Biochemist: The target is an HMA domain-containing protein from Microvirga: MNRFQADNLFRIPKMMCASCVAALTSALHALDGVAHVEANLMARTVRVVSRHYESALLRTLREAGFPAEPVLQPLG

The starting binder is a nanobody, numbered sequentially along its chain: QVQLQESGGGLVQPGGSLRLSCAASGSTSSEYEMGWYRQTPGNQRELVATIDDEGDTYYADSLKGRFTISRENAENTVYLQMNSLKPEDTAIYYCKYEPFPLGEDSKDYWGQGTQVTVSS

Predicted complex (target, then binder):
């Protein structure tokens, strides 16, 4: 079906420590089709490469205790 | 390429209702998600609600059940029914179209926005 993946960037204000990173990374990888999770603790952002819509990732993060906001590109 | 046409915004009194619509046309996919985001001056756009091609919905917690997203099966058109409107809902509302990630180009498409103003 798909051979390519979506790339989403989220700001996660509650991601404050390494154990937070481990917990949310584990929650995301529990979804099938998550290829890459890259956390930046200083920026409190997480990049997710996956075969999921933005909302599925947001739902997963919310349920794991890490409500997230998409980092959206400016309108042109 | 996909084009989005939004409509239904306007001025309404607190407690009132509005129905926004967004129609996607062009090179649309059978697998997609569409949604509504809103923006107030000085802030980033925030998610309001989404619905995918199978009818699964997602709502931001801040809506408290006041808004309902729905879609029209054959037309790639989504609606946002907004009830019990409050001044805090005043914003520009943008439609987004997200094709399922197929092929190399998986970018999102955005409408031009429609103004909703809730004021007595």
């Amino acid at each position: 079906m798909n051979r390519f993946q979506a790339d989403n960037l989220f700001r996660i204000p509650k991601m404050m420590c390494a154990s937070c990173v481990a917990a949310l990374t584990s929650a995301l990888h529990a979804l099938d089709g998550v290829a890459h999770v890259e956390a930046n603790l200083m920026a409190r952002t997480v990049r997710v490469v996956s075969r999921h819509y933005e909302s599925a990732l947001l739902r997963t993060l919310r349920e794991a205790g890490f409500p997230a906001e998409p980092v959206l590109q400016p309108l042109g | 390429q996909v084009q989005l046409q939004e409509s239904g915004g306007g001025l309404v009194q607190p407690g009132g209702s509005l129905r926004l619509s967004c129609a996607a046309s062009g090179s649309t996919s059978s697998e997609y998600e569409m949604g509504w985001y809103r923006q107030t001056p000085g802030n980033q756009r925030e998610l309001v609600a989404t619905i995918d091609d199978e009818g699964d919905t997602y709502y931001a917690d801040s809506l408290k059940g006041r808004f309902t997203i729905s879609r029209e099966n054959a037309e790639n058109t989504v609606y946002l029914q907004m009830n019990s409107l409050k001044p805090e809902d005043t914003a520009i509302y943008y439609c987004k179209y997200e094709p399922f990630p197929l092929g190399e180009d998986s970018k999102d498409y955005w409408g031009q926005g429609t103004q909703v103003t809730v004021s007595s």

Structural biologist: Every structure and binding outcome here is computed rather than measured.

Biochemist: The first step swaps the binder's glutamate 33 to leucine, threonine 50 to alanine and leucine 102 to isoleucine. Does that favour binding or disfavour it?

Structural biologist: It is predicted to disfavour it, with no reliable pose. In CDR1, Glu33 lies against the target's Tyr53 and hydrogen-bonds to its Ser55, a bond leucine cannot make. The other two only graze the target, but no swap is isolated.

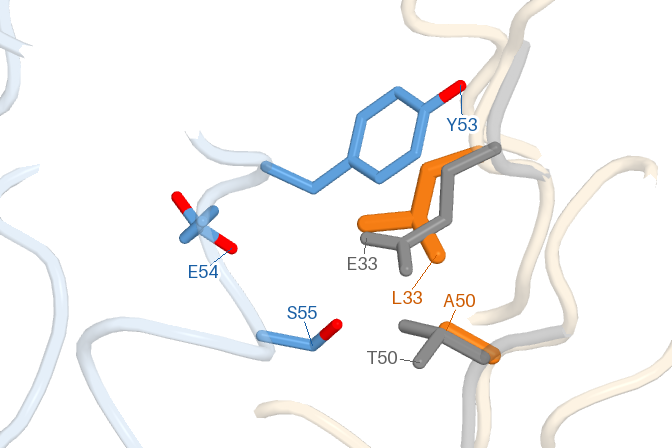
Leu33 and Ala50 overlaid on the earlier pose near target Tyr53, Glu54 and Ser55, with old side chains gray, new ones orange and target residues blue. In every panel, a dashed line is a polar contact in that particular model; the text goes by what most predictions agree on, which may be fewer bonds.

Biochemist: How does tyrosine 58 to isoleucine, with glycine 103 to proline and serine 106 to aspartate, compare with the running best?

Structural biologist: Its predicted affinity falls short, and its placement is uncertain. Tyr58, in CDR2, covers the target's helical Ser55, Leu58, Arg59 and Arg62, and hydrogen-bonds to Arg62. Isoleucine lacks both ring and hydroxyl, though the peripheral CDR3 swaps may also matter.

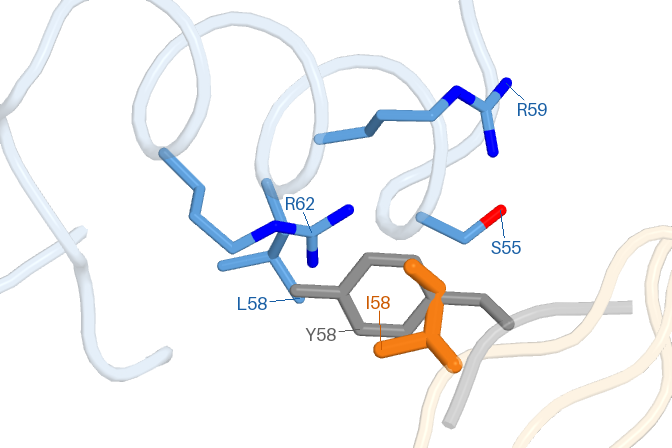
Tyrosine 58 to isoleucine, beside target Ser55, Leu58, Arg59 and Arg62.

Biochemist: Could tyrosine 58 to asparagine alone boost binding?

Structural biologist: No, it is predicted to reduce binding, again without a dependable pose. Asparagine can hydrogen-bond but covers much less of the helix, so polarity alone seems insufficient.

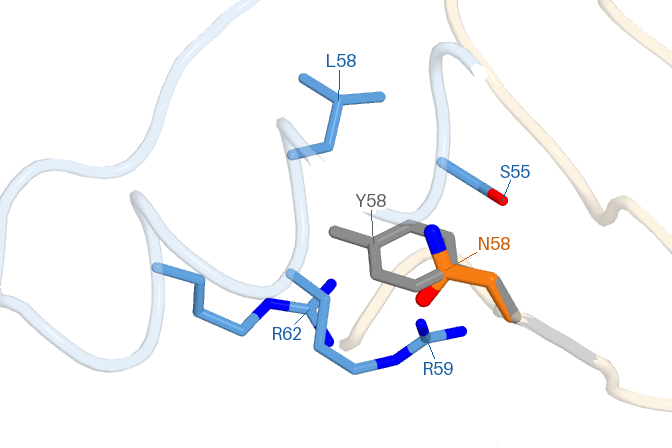
Asn58 overlaid on the earlier pose near target Ser55, Leu58, Arg59 and Arg62.

Biochemist: Would dropping tyrosine 58 to aspartate from the panel mean missing a better binder?

Structural biologist: No, predicted binding declines, and no convincing complex emerges. An acid might suit the target's arginines, but all three replacements suggest that the broad ring matters more.

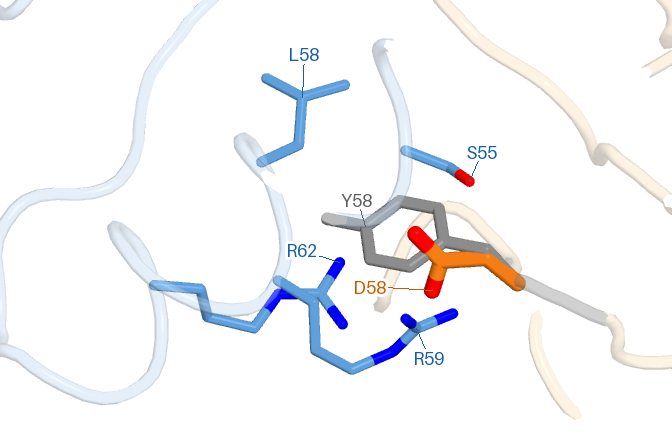
Asp58 overlaid on the earlier pose near target Ser55, Leu58, Arg59 and Arg62.

Biochemist: Will the target be bound less tightly after glutamate 33 to serine and phenylalanine 100 to tyrosine?

Structural biologist: No, far more tightly in the prediction, so this becomes the running best. Both positions still rest on the target's Tyr53, while position 33 gives up its bond to Ser55. Removing an acid near the target's Glu54 may ease repulsion, but the swaps share the credit.

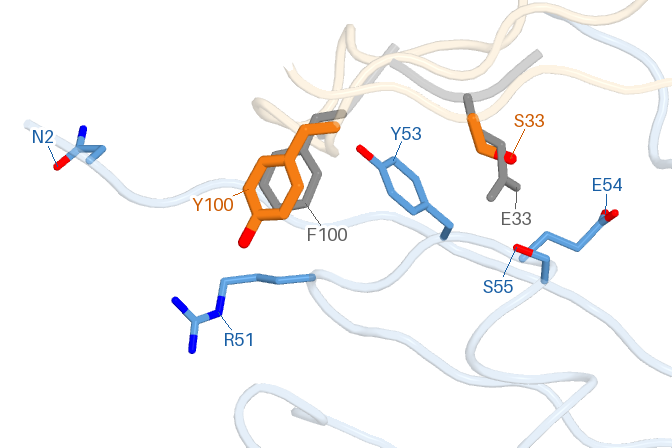
Ser33 and Tyr100 with target Asn2, Arg51, Tyr53, Glu54 and Ser55.

Biochemist: With threonine 57 to tryptophan, glycine 103 to isoleucine and glutamate 104 to tryptophan, does the binder hold on any differently?

Structural biologist: Yes, its modelled hold weakens. Position 57 keeps its backbone bond to the target's Arg59. Ile103 brushes the target's Arg3 and Phe4, and Trp104 presses on Phe4, which both old residues only skimmed. The contacts don't explain the decline.

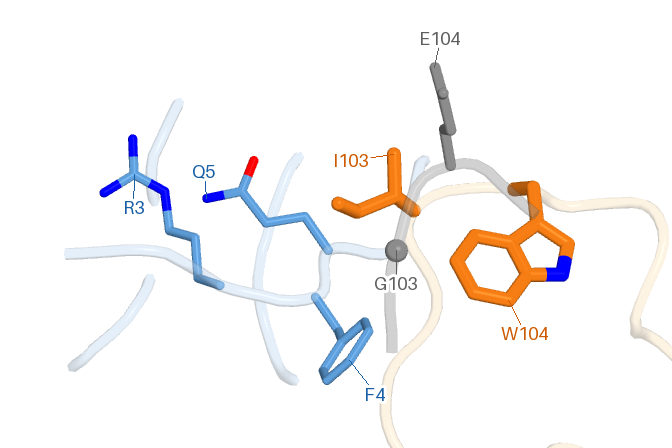
Trp104 and Ile103 near target Arg3, Phe4 and Gln5.

Biochemist: Do glutamate 31 to leucine and serine 33 to glutamate favour binding or disfavour it?

Structural biologist: They are predicted to disfavour it. Position 31 still only grazes the target's Tyr53, while Glu33 restores hydrogen bonding to the target's Ser55. That bonding may not repay the cost of a nearby pair of acids, though Leu31 could contribute.

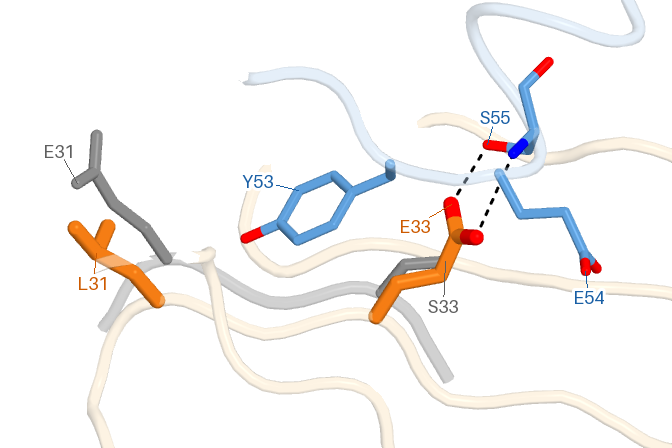
Glu33 and Leu31 near target Tyr53, Glu54 and Ser55.

Biochemist: How does glutamate 31 to phenylalanine compare with the running best?

Structural biologist: It outperforms it in predicted affinity and is carried forward. This CDR1 position hardly meets the target's Tyr53 before or after. The binder's Tyr58 gains packing on the target's Ser55, but it did in the previous step too, so the contacts leave the gain unexplained.

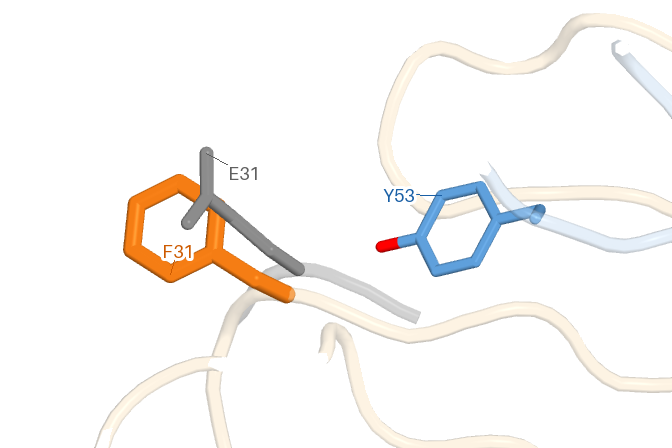
Glutamate 31 to phenylalanine, beside target Tyr53.

Biochemist: Could tyrosine 59 to alanine, glutamate 98 to arginine and aspartate 105 to proline boost binding?

Structural biologist: Yes, binding is predicted to improve, and all three join the running best. Ala59 keeps the backbone bond to the target's Arg62, and position 105 still has no lasting contact. In CDR3, Glu98 lay against the target's Tyr53 and bonded to the Glu54 backbone; Arg98 instead hydrogen-bonds to Asn8 on a target strand.

The pose shifts. The binder's Tyr32 trades its backbone bond to Tyr53 for packing on the target's Phe4 and Ala6 and a bond to Asn8. The binder's Ser33 leaves Tyr53 and now bonds to the target's Glu54, which the binder's Tyr37 releases.

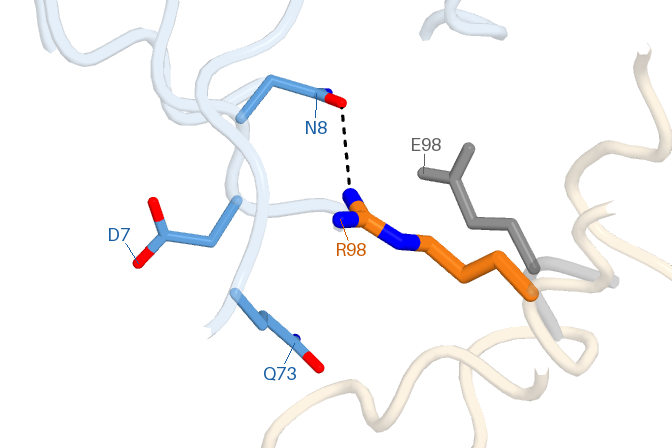
Glutamate 98 to arginine near target Asp7, Asn8 and Gln73, with the old binder overlaid on the new pose.

Biochemist: Would skipping threonine 50 to tryptophan, isoleucine 51 to asparagine and the binder's glutamate 54 to tryptophan mean missing something better?

Structural biologist: No, predicted binding drops sharply, leaving no trustworthy pose. In CDR2, Thr50 bonds to the target's Glu54, Ile51 skims its Ser55, and the binder's Glu54 rests on its Tyr53. The tryptophans may crowd this patch, or Asn51 may unsettle the loop.

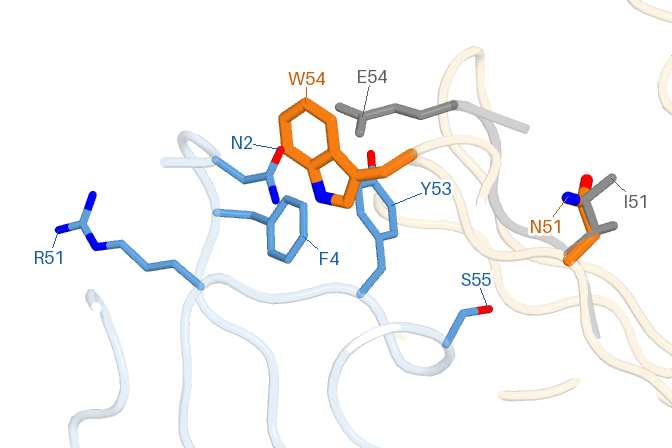
Trp54 and Asn51 overlaid on the earlier pose near target Asn2, Phe4, Arg51, Tyr53 and Ser55.

Biochemist: Will the target be bound less tightly after serine 33 to arginine, arginine 98 to tyrosine and tyrosine 100 to histidine?

Structural biologist: Yes, far less tightly by prediction, with no settled pose. The old residues respectively bond to the target's Glu54, bond to its Asn8 and pack on its Phe4. Disturbing them together prevents singling one out.

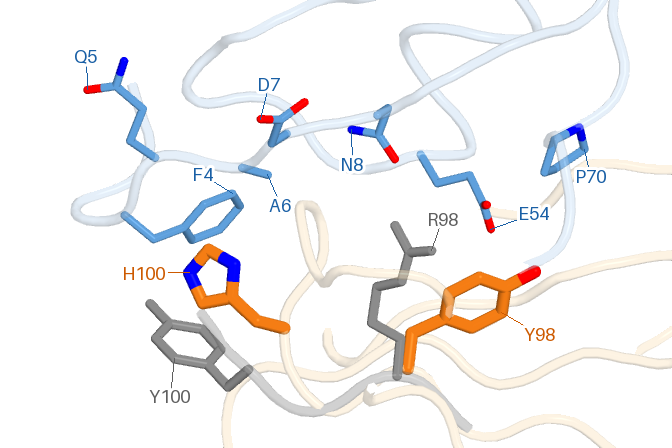
His100 and Tyr98 overlaid on the earlier pose near target Phe4 to Asn8, Glu54 and Pro70.

Biochemist: Does serine 33 to threonine change the binder's hold?

Structural biologist: Yes, the predicted hold loosens. Thr33 leans on the target's Tyr53 instead of bonding to its Glu54, and the binder's Tyr32 leaves the target's Phe4, Ala6 and Asn8. Even an added methyl seems to disturb the fit.

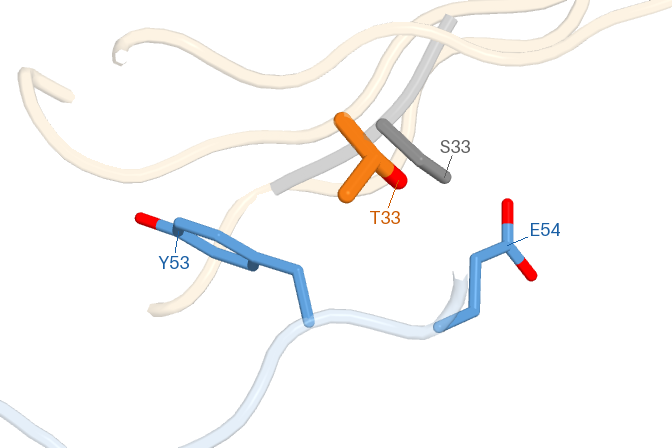
Serine 33 to threonine, beside target Tyr53 and Glu54.

Biochemist: Does aspartate 56 to glutamate favour binding or disfavour it?

Structural biologist: The prediction disfavours it. Either CDR2 acid forms a salt bridge with the target's Arg59, so the contacts offer no explanation. The longer chain may cost more to immobilise.

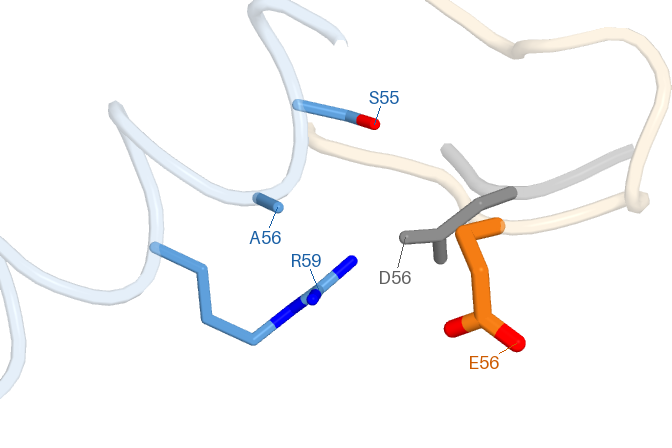
Aspartate 56 to glutamate, near target Ser55, Ala56 and Arg59.

Biochemist: How does serine 33 to aspartate compare with the running best?

Structural biologist: It falls far short in predicted affinity. Asp33 replaces serine's bond to the target's Glu54 with packing on Tyr53 and bonds to Ser55 and the Glu54 backbone. The binder's Arg98 gains a salt bridge to that glutamate, but Tyr32 again leaves Phe4, Ala6 and Asn8. An acid beside an acid plausibly outweighs the new bonds.

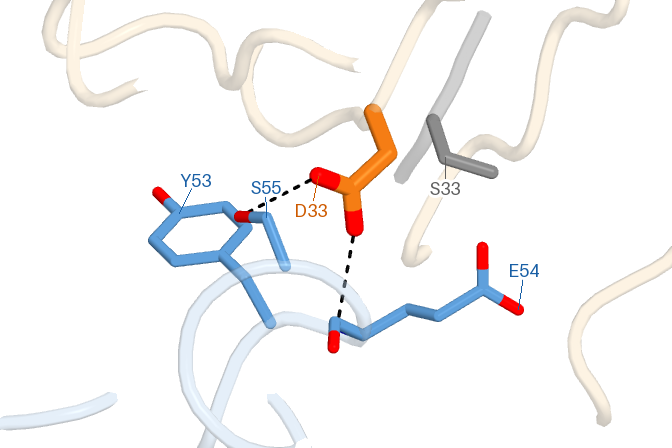
Serine 33 to aspartate, near target Tyr53, Glu54 and Ser55.

Biochemist: Could alanine 59 to glutamate and proline 101 to isoleucine boost binding?

Structural biologist: No, predicted binding stays about level, so the running best stands. Glu59 keeps the backbone bond to the target's Arg62. Ile101 only brushes the target's Phe4, where proline packed. The binder's Tyr32 loses Phe4, Ala6 and Asn8 here too, so that loss isn't always costly; its Phe31 settles on the target's Arg3 and Phe4, perhaps compensating.

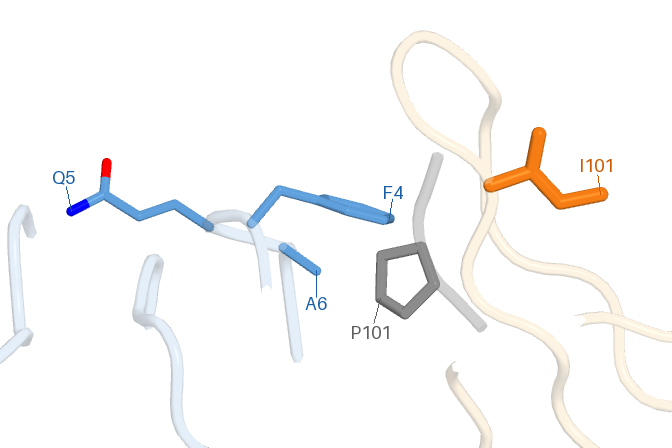
Proline 101 to isoleucine, near target Phe4, Gln5 and Ala6.

Biochemist: Would dropping tyrosine 100 to asparagine mean missing a better binder?

Structural biologist: No, predicted binding declines steeply. Tyr100 packs on the target's Phe4, whereas Asn100 finds no stable partner. The binder's Tyr32 also loses Phe4, and its Arg45 loses the target's Leu72. A small amide apparently cannot replace ring-on-ring packing.

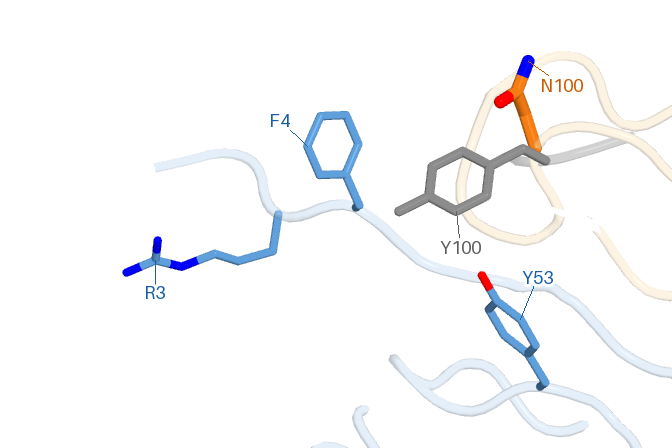
Tyrosine 100 to asparagine, near target Arg3, Phe4 and Tyr53.

Biochemist: Will the target be bound less tightly after aspartate 52 to leucine and aspartate 108 to tyrosine?

Structural biologist: Yes, much less tightly as modelled, with no credible pose. Asp52 in CDR2 lies against the target's Tyr53; Asp108 in CDR3 touches its Gln73 and makes a backbone bond there. Either bulkier replacement might spoil the fit.

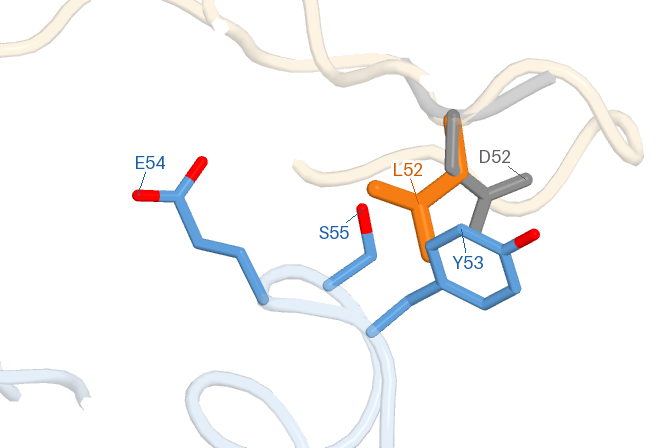
Leu52 overlaid on the earlier pose near target Tyr53, Glu54 and Ser55.

Biochemist: With alanine 59 to tyrosine, tyrosine 100 to phenylalanine and aspartate 108 to arginine, does the binder hold on differently?

Structural biologist: Yes, it is predicted to hold less well. Tyr59 retains the backbone bond to the target's Arg62, and Phe100 spreads from the target's Phe4 onto Ala6 and Tyr53. Arg108, however, loses the bond and packing at Gln73, and the binder's Tyr32 leaves Phe4, Ala6 and Asn8. Those losses may dominate, but no swap is isolated.

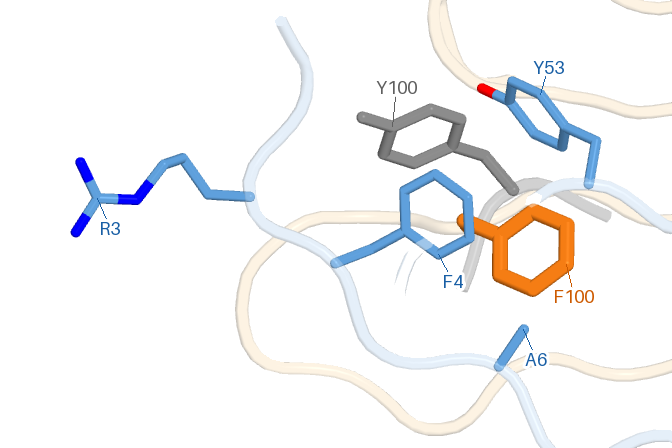
Tyrosine 100 to phenylalanine, near target Arg3, Phe4, Ala6 and Tyr53.

Biochemist: Does arginine 98 to glutamate favour binding or disfavour it?

Structural biologist: It strongly disfavours predicted binding. Glu98 abandons the target's Asn8 for Tyr53 and the Glu54 backbone, and the pose shifts, with the binder's Tyr32, Ser33 and Tyr37 resuming their earlier contacts. This lone reversal suggests that Arg98 drove the earlier shift, perhaps by reaching Asn8 and removing an acid near the target's Glu54.

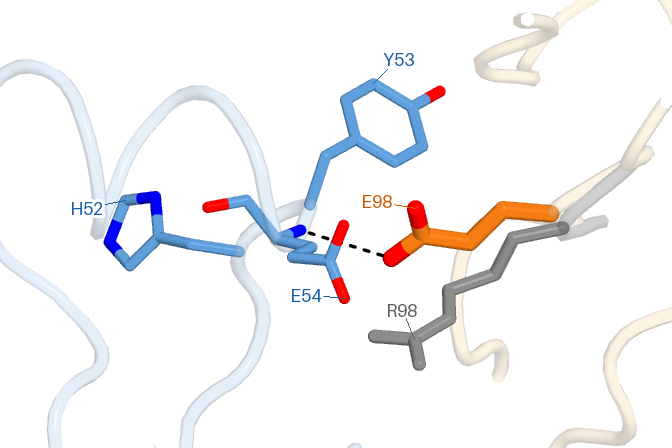
Arginine 98 to glutamate near target His52, Tyr53 and Glu54, with the old binder overlaid on the new pose.

Biochemist: Which design is best overall?

Structural biologist: The one carrying Phe31, Ser33, Ala59, Arg98, Tyr100 and Pro105, with a confidently modelled interface and far better predicted binding than the start: QVQLQESGGGLVQPGGSLRLSCAASGSTSSFYSMGWYRQTPGNQRELVATIDDEGDTYAADSLKGRFTISRENAENTVYLQMNSLKPEDTAIYYCKYRPYPLGEPSKDYWGQGTQVTVSS

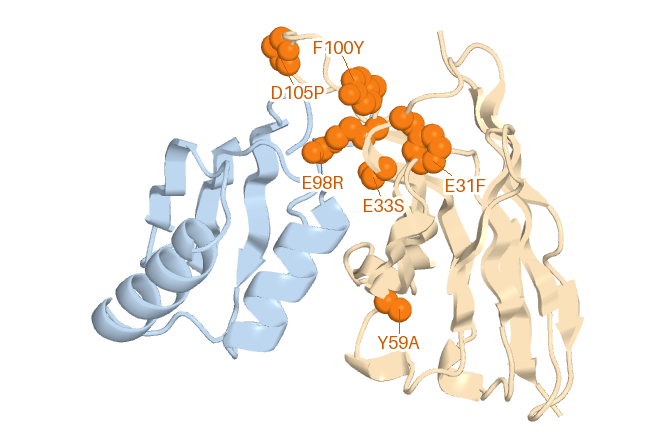
The whole final complex, with target pale blue, binder pale orange and side chains that differ from the start as orange spheres.

Biochemist: What does this target want from a binder?

Structural biologist: Around the target's Glu54 and Asn8, the predictions favour small hydroxyl residues, Ser33 and Thr50, with the long, positive Arg98 and Tyr32 spanning the patch. The target's Phe4 suits an aromatic at binder position 100. Its helix suits the ring of Tyr58, with Asp56 and Asp61 pairing with target Arg59 and Arg62. Binder position 59 bonds through its backbone and seems less particular. Phe31 is favoured over glutamate, for unclear reasons.

Elsewhere, the binder's Asp52, Asp53 and Glu54 meet the target's Tyr53, Asp108 meets Gln73, and framework Tyr37, Arg45 and Trp110 cover Leu72 and Leu75, though none was tested alone.

The predictions argue against acids at binder positions 33 and 98, enlarging Ser33, lengthening Asp56, and giving up the rings at 58 or 100. Extra hydrogen bonds or bulk do not by themselves improve predicted binding.